User: My target is a YbjN domain-containing protein from Oscillatoriales: MFTVSEQNPNPELLSQEYPSDRPVFDVLIDFMTLDGWVYREIEHRRVLALGVEGKNGRFDCYTIVREEERQIAVYSVSPVKVPDYKRYNMATFITLLNYGTVVGNFEMNFQDGELRYKTSLDAEDAALNPALIKHLIYTSVTTMDDYLPGILSVIYGNISPEEAFQRTQY

My starting minibinder is: SLAEDIETKLNAQGYDAKAVDDEIVVLAVTYGDDVYYLLATVVDEEPVILKATSTVNDVSVSVEIDVDEDGDVDLDREIVDENELQ

The predicted pose of the binder on its target:
Amino acid sequence: MFTVSEQNPNPELLSQEYPSDRPVFDVLIDFMTLDGWVYREIEHRRVLALGVEGKNGRFDCYTIVREEERQIAVYSVSPVKVPDYKRYNMATFITLLNYGTVVGNFEMNFQDGELRYKTSLDAEDAALNPALIKHLIYTSVTTMDDYLPGILSVIYGNISPEEAFQRTQY
Amino acid sequence: SLAEDIETKLNAQGYDAKAVDDEIVVLAVTYGDDVYYLLATVVDEEPVILKATSTVNDVSVSVEIDVDEDGDVDLDREIVDENELQ
Repeated sequence: MFTVSEQNPNPELLSQEYPSDRPVFDVLIDFMTLDGWVYREIEHRRVLALGVEGKNGRFDCYTIVREEERQIAVYSVSPVKVPDYKRYNMATFITLLNYGTVVGNFEMNFQDGELRYKTSLDAEDAALNPALIKHLIYTSVTTMDDYLPGILSVIYGNISPEEAFQRTQY
Repeated sequence: SLAEDIETKLNAQGYDAKAVDDEIVVLAVTYGDDVYYLLATVVDEEPVILKATSTVNDVSVSVEIDVDEDGDVDLDREIVDENELQ
């Protein structure tokens, strides 16, 4: 799986009116088609897997649809797990980052060190169009890519999470 | 593993490398007072090539790691510091 080159589709095509009863998964597929993403559907799970080649690293992005609830979540997953002796430092780092984010947040699983950036939307009783999907996916992938250098410095460096955070604030 | 062989050979050449998966190597590159950590992943398998870039504060550090058929490892490094361009 791989990502085609990122392009900015015509915003008016993405913002076209959609009926409020169109399945969330169908809107997701519409966006993938309009924006030209290459994706792999994980069988029987309403999950799409995307490969992302960011400027700072390669990682996977997963879009997960819970159709009955009309919810969608987008996870960009760090290519490296956080070792147990760094998990408190990483928790401090992502807490500092998260306080300043508007859309989405970093999460870490303390059991295995998986680190990811989540964006999500609840479209109950609401129309959902491809533009909203675009923003969920692009915010998720660009945020993981932007902070990947900081993530690596916390794991592999001797830098405190506060210092790593200060480096991100230019 | 491939990453462990690369780690061993790069560190023997004086680099600061760590294998973190079978095909992922993290490199620490010092420039000025800062250390840049690069996530090198395989981009070609014949010959084996790994690439990485890290961009922080208008400084971009890039590497290309080539592994030849004898297992010899060569690293090419490029640093572009927008703060030092004339």

How does it sit?

Expert: It presents its strands to the target. Binder Tyr37 lies against the target's helical patch of Leu152, Ser153 and Tyr156 and the adjoining Gly157, with binder Lys18, Val20, Val26 and Leu39 packing nearby. Binder Val42 and Thr55 make backbone hydrogen bonds to target Arg58 and Asn56, respectively. All structures and outcomes here come from computation, not from an assay.

User: Take binder Lys18 to Ser, Asp34 to Met, Tyr37 to Val and Leu39 to Phe. Is that favourable for binding?

Expert: Lys18 and Tyr37 rest on the target's helical patch, Leu39 on target Pro79 and Leu152, and Asp34 grazes target Arg167. The prediction is strongly unfavourable, with no reliable placement. Shrinking two packing residues may contribute, but no edit is isolated.

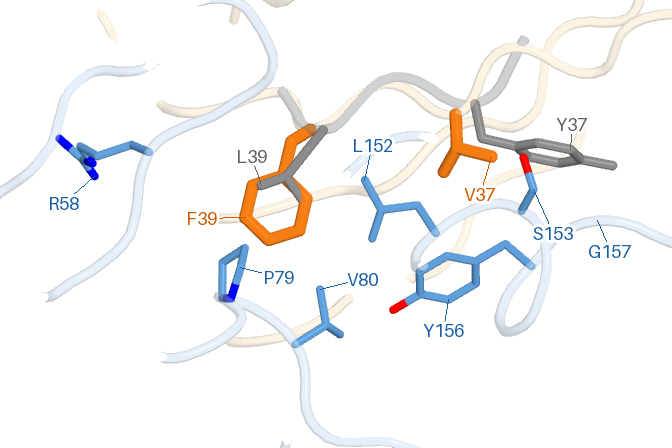
Leu39 to Phe and Tyr37 to Val near target Pro79, Leu152 and Tyr156, with old side chains gray, new ones orange and target residues blue. The close-ups each come from a single predicted structure, whose polar contacts are dashed; the text counts only contacts that most of the models share.

User: What does Ile24 to Lys do?

Expert: Ile24, on the binder's second strand, only brushes target Pro79. The edit enhances predicted binding, and this mutant becomes the working design. Lys24 hydrogen-bonds to that proline's backbone, while binder Leu39 trades target Leu152 for Val80. A long, amine-tipped side chain probably suits the loop's exposed carbonyl.

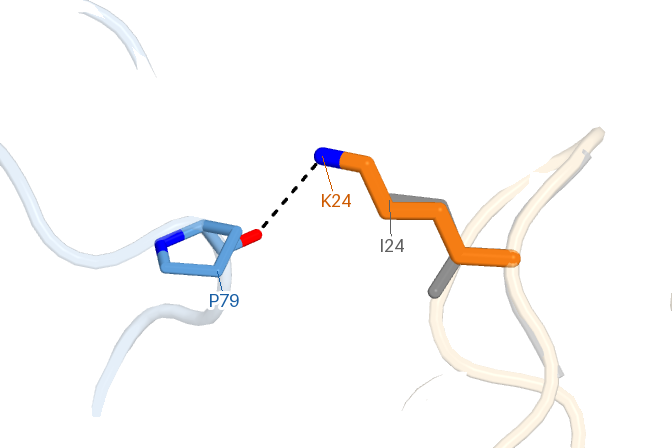
Ile24 to Lys beside target Pro79.

User: Should Asp34 to Tyr raise or lower affinity?

Expert: Asp34, on the third strand, scarcely reaches target Arg167. Neither is expected, so the working design stays. The new ring packs on the arginine, apparently adding little.

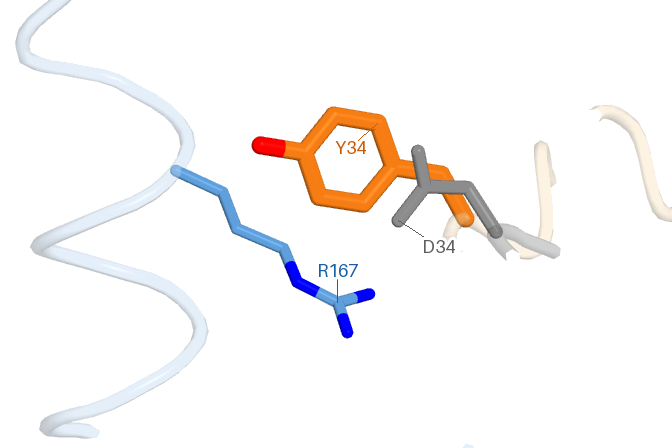
Asp34 to Tyr beside target Arg167.

User: Would a Val56 to Arg mutant bind worse than the working design?

Expert: Binder Val56, on the fourth strand, packs against target Pro149. Yes, it is predicted to bind worse. The arginine lands near target Arg167, where like charges probably repel, and binder Asn57 loses its contact with target Tyr170.

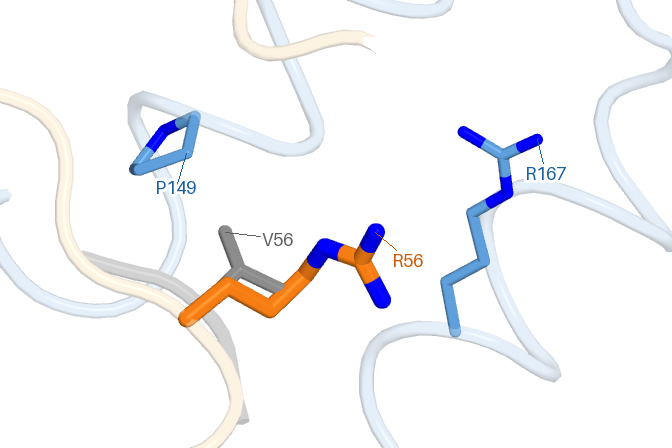
Val56 to Arg near target Pro149 and Arg167.

User: Is Ser54 to Glu favourable?

Expert: Ser54, on the same strand, lightly touches target Asn56 and Pro149. No, it is predicted to be very unfavourable. Glutamate packs on the proline, perhaps forcing a larger, charged group into a tight space.

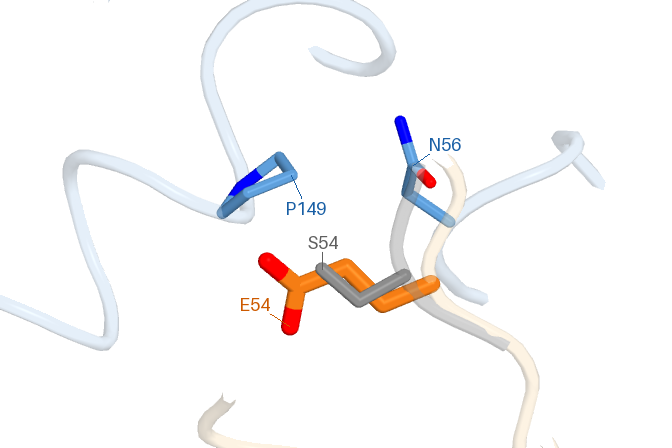
Ser54 to Glu near target Asn56 and Pro149.

User: Explain the effect of Leu38 to Asn, Leu39 to Lys, Val56 to Ala and Asn57 to Thr.

Expert: Leu38 grazes target Leu152, Leu39 covers target Pro79 and Val80, and binder Val56 and Asn57 meet target Pro149 and Tyr170. Modelled binding is badly impaired, leaving no dependable pose. Lost hydrophobic packing is a plausible cause.

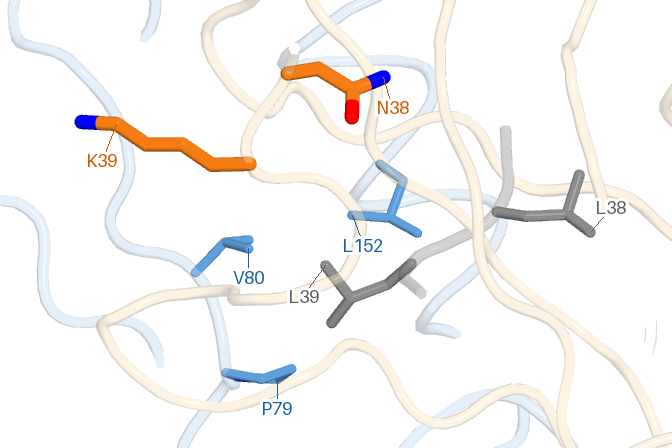
Leu39 to Lys and Leu38 to Asn, laid onto the earlier design's pose near target Pro79, Val80 and Leu152.

User: Are Val20 to Met, Tyr37 to Ser, Ser54 to Thr and Val56 to Thr together affinity-enhancing or reducing?

Expert: Val20 touches target Val80 and Tyr156, Tyr37 covers the helical patch, and binder Ser54 and Val56 lie by target Pro149. They are expected to be sharply reducing, and the binder's position becomes uncertain. Removing the ring may matter, though four edits confound the explanation.

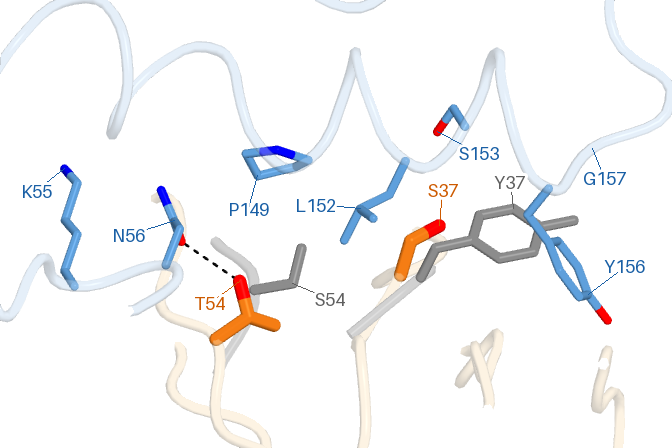
Tyr37 to Ser and Ser54 to Thr near target Asn56, Pro149, Leu152 and Tyr156.

User: Would Val20 to Ala, Val26 to Ile, Tyr37 to Gln and Leu39 to Tyr bind worse than the working design?

Expert: The first three positions contact target Tyr156, and Leu39 contacts target Pro79 and Val80. Yes, far worse in the prediction, with no convincing complex. Reshaping so much of one hydrophobic surface probably spoils the fit.

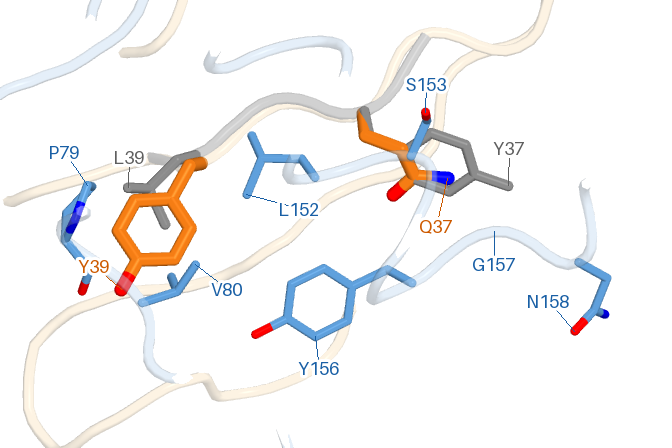
Tyr37 to Gln and Leu39 to Tyr, laid onto the earlier design's pose near target Pro79, Val80 and Tyr156.

User: Is Tyr37 to Asn alone favourable?

Expert: This third-strand tyrosine spans target Leu152, Ser153, Tyr156 and Gly157. No, the edit is computed to be unfavourable. Asparagine reaches only Leu152 and Tyr156, and although binder Leu39 regains target Leu152, the broad ring seems to cover the patch better.

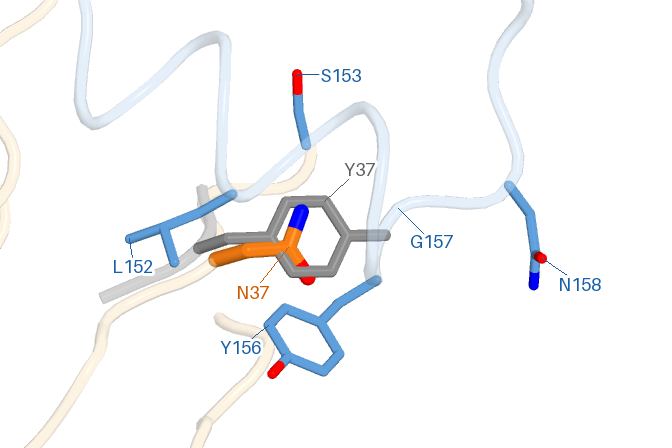
Tyr37 to Asn near target Leu152, Ser153, Tyr156 and Gly157.

User: What does Val20 to Met do by itself?

Expert: Val20, on the first strand, sits against target Val80 and Tyr156. Predicted binding is essentially unchanged, and the edit is not kept. Methionine retains only Val80, while binder Asp16 packs against and hydrogen-bonds to target Tyr156. That may offset the loss of hydrogen bonds from binder Lys24 and Val42.

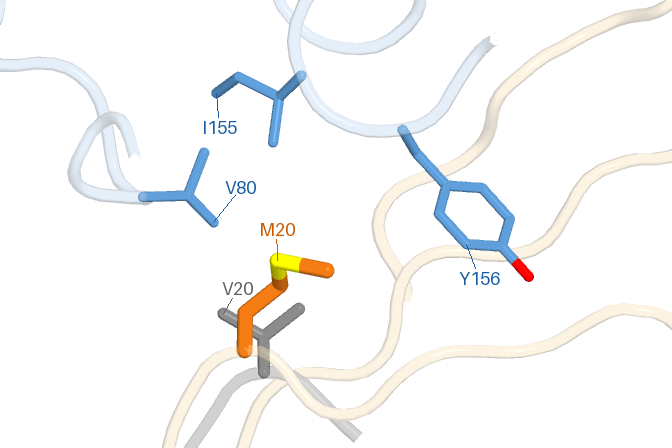
Val20 to Met near target Val80 and Tyr156.

User: Which way should affinity move with Asp34 to Asn, Thr55 to His, Asn57 to Gly and Val61 to Ile?

Expert: Asp34 grazes target Arg167, binder Thr55 bonds through its backbone to target Asn56, binder Asn57 touches target Tyr170, and Val61 has no steady contact. Affinity is expected to rise, making this the working design.

His55 keeps the backbone bond and packs on target Lys55, whose backbone gains a hydrogen bond from binder Thr53. Asn34 still only grazes, while Gly57 and Ile61 make no lasting contact. A closer fit along the target loop may explain the gain, but no single edit can be credited.

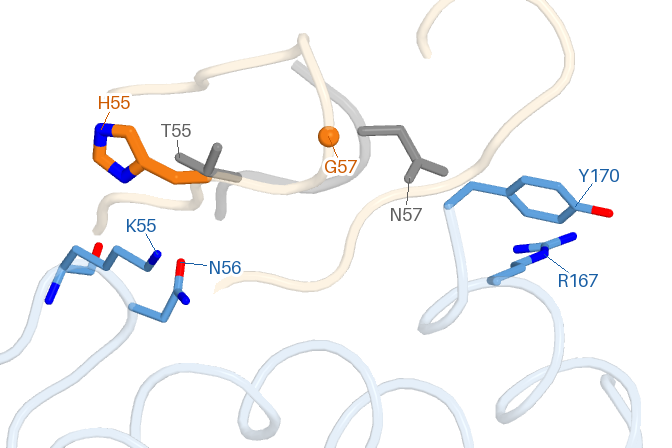
Thr55 to His and Asn57 to Gly near target Lys55, Asn56 and Tyr170.

User: Would Lys24 to Tyr bind worse than this working design?

Expert: Lys24 hydrogen-bonds to the backbone of target Pro79. Yes, weaker binding is predicted. Tyrosine packs there instead, and the bonds from binder Val42 and Thr53 also disappear. Binder Asn34 engages target Arg167, but that apparently cannot compensate.

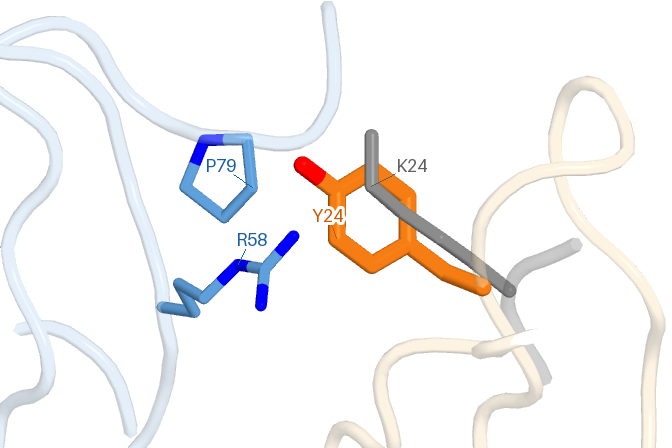
Lys24 to Tyr near target Arg58 and Pro79.

User: Is combining Lys18 to Glu, Val26 to Met, Tyr37 to Ser and Leu38 to Ala favourable?

Expert: The first three residues pack on target Tyr156, and Leu38 brushes target Leu152. No, it is modelled as highly unfavourable, without a trustworthy pose. Disturbing several partners of Tyr156 at once is a likely reason.

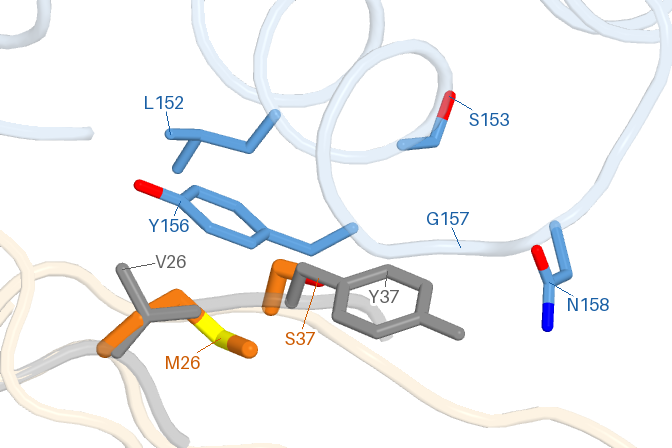
Tyr37 to Ser and Val26 to Met near target Leu152 and Tyr156.

User: Explain what Ser54 to Trp does.

Expert: Ser54 now skims target Lys55, Asn56 and Pro149. The edit severely impairs predicted binding, even though tryptophan packs on Pro149 and binder Lys24 adds packing on target Pro79. Glutamate and tryptophan differ in chemistry but both outsize serine, which suggests limited room.

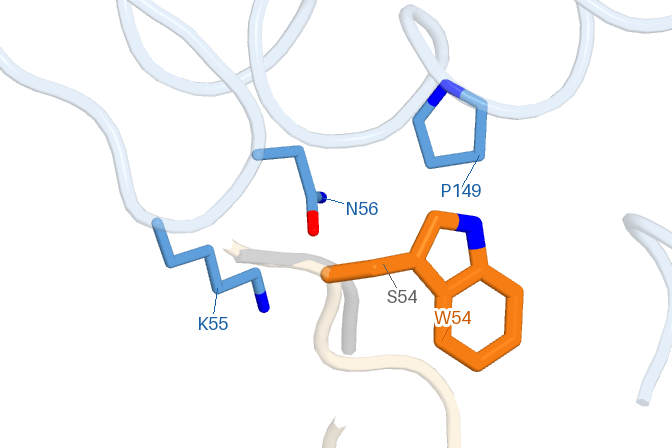
Ser54 to Trp near target Lys55, Asn56 and Pro149.

User: Should Lys24 to Arg, Leu39 to Arg, Thr41 to Leu and His55 to Phe enhance or reduce affinity?

Expert: Lys24 and Leu39 meet the target's Pro79 loop, Thr41 grazes target Arg58, and His55 lies along target Lys55 and Asn56. A large reduction is expected, and no clear pose emerges. Putting charge against target Pro79 and Val80 could contribute.

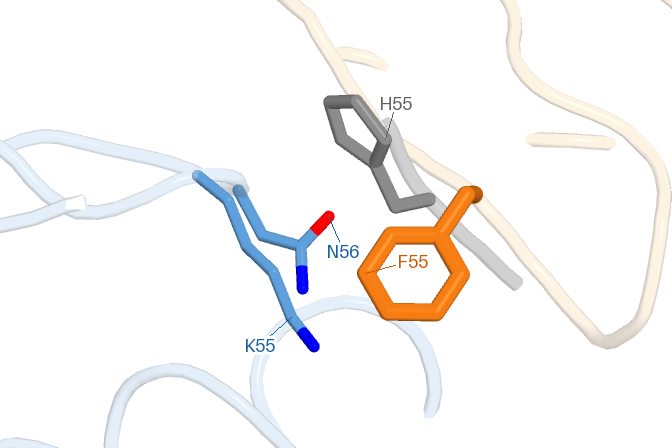
His55 to Phe, laid onto the earlier design's pose near target Lys55 and Asn56.

User: Would Asp5 to Glu, Val25 to Leu, Lys51 to Ser and His55 to Asn bind worse than the working design?

Expert: Only His55 steadily contacts the target, at Lys55 and Asn56. No, predicted binding is about the same, so the working design stands. Binder Asn55 keeps the backbone bond and adds hydrogen bonds to both residues, perhaps making up for the histidine's packing.

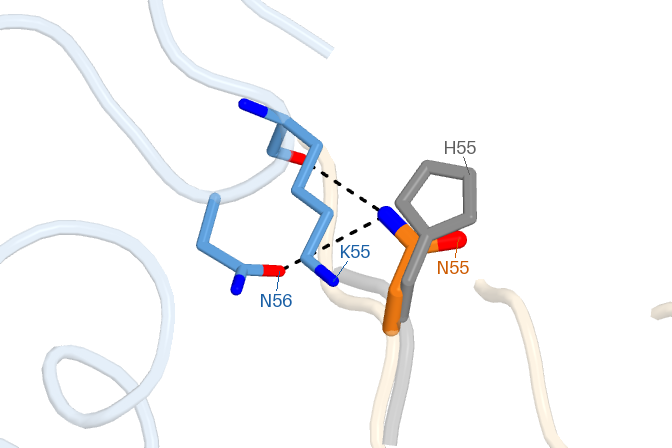
His55 to Asn beside target Lys55 and Asn56.

User: Are Val20 to Ser, Tyr37 to Ala, Thr53 to Asp and His55 to Ser favourable together?

Expert: Val20 packs on target Val80, Tyr37 covers the helical patch, and Thr53 and His55 hold the target's Lys55 loop. No, the prediction is very unfavourable. Ala37 reaches only target Leu152, Asp53 loses the hydrogen bond, and Ser55 keeps just its backbone bond. New hydrogen bonds from binder Ser20 to target Tyr156, and from binder Asn34 and Val35 to target Arg167, seemingly cannot offset those losses.

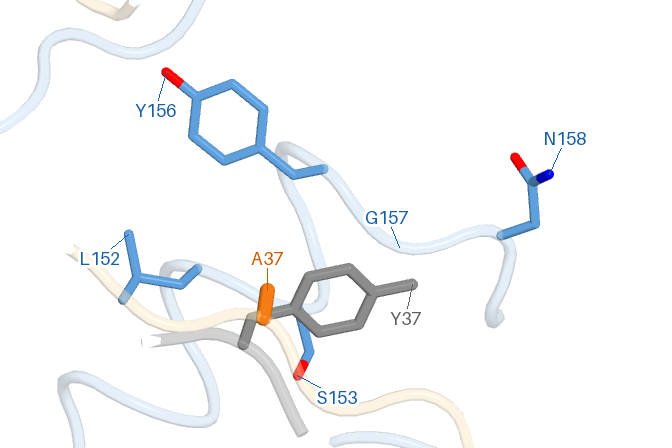
Tyr37 to Ala near target Leu152, Ser153, Tyr156 and Gly157.

User: Which design is best overall?

Expert: The best carries Ile24 to Lys, Asp34 to Asn, Thr55 to His, Asn57 to Gly and Val61 to Ile. It has a confidently modelled interface and is predicted to bind far better than the start.

Its sequence is: SLAEDIETKLNAQGYDAKAVDDEKVVLAVTYGDNVYYLLATVVDEEPVILKATSHVGDVSISVEIDVDEDGDVDLDREIVDENELQ

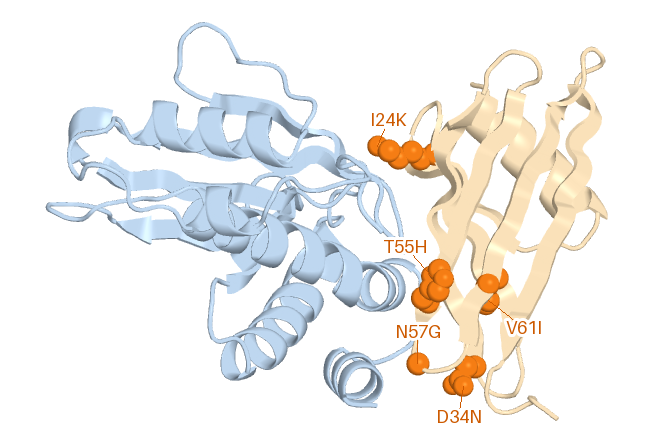
The final complex, with the target pale blue, the binder pale orange and side chains that differ from the start as orange spheres.

User: What does this target want from a binder?

Expert: The predictions favour a broad ring at binder position 37 over target Leu152 to Gly157, with Lys18 and Val26 against target Tyr156. They favour hydrophobic residues at binder 20 and 39 by target Val80, and at binder 56 on target Pro149, although position 39 is only ever edited in combination.

Along the target's loops, they favour binder Lys24 reaching Pro79, a small serine at binder 54, and histidine or asparagine at binder 55. Binder Val42 and Thr53 add hydrogen bonds to target Arg58 and Lys55.

They argue against enlarging Ser54, placing positive charge at binder 56 near target Arg167, shrinking Tyr37, or replacing several packing residues at once.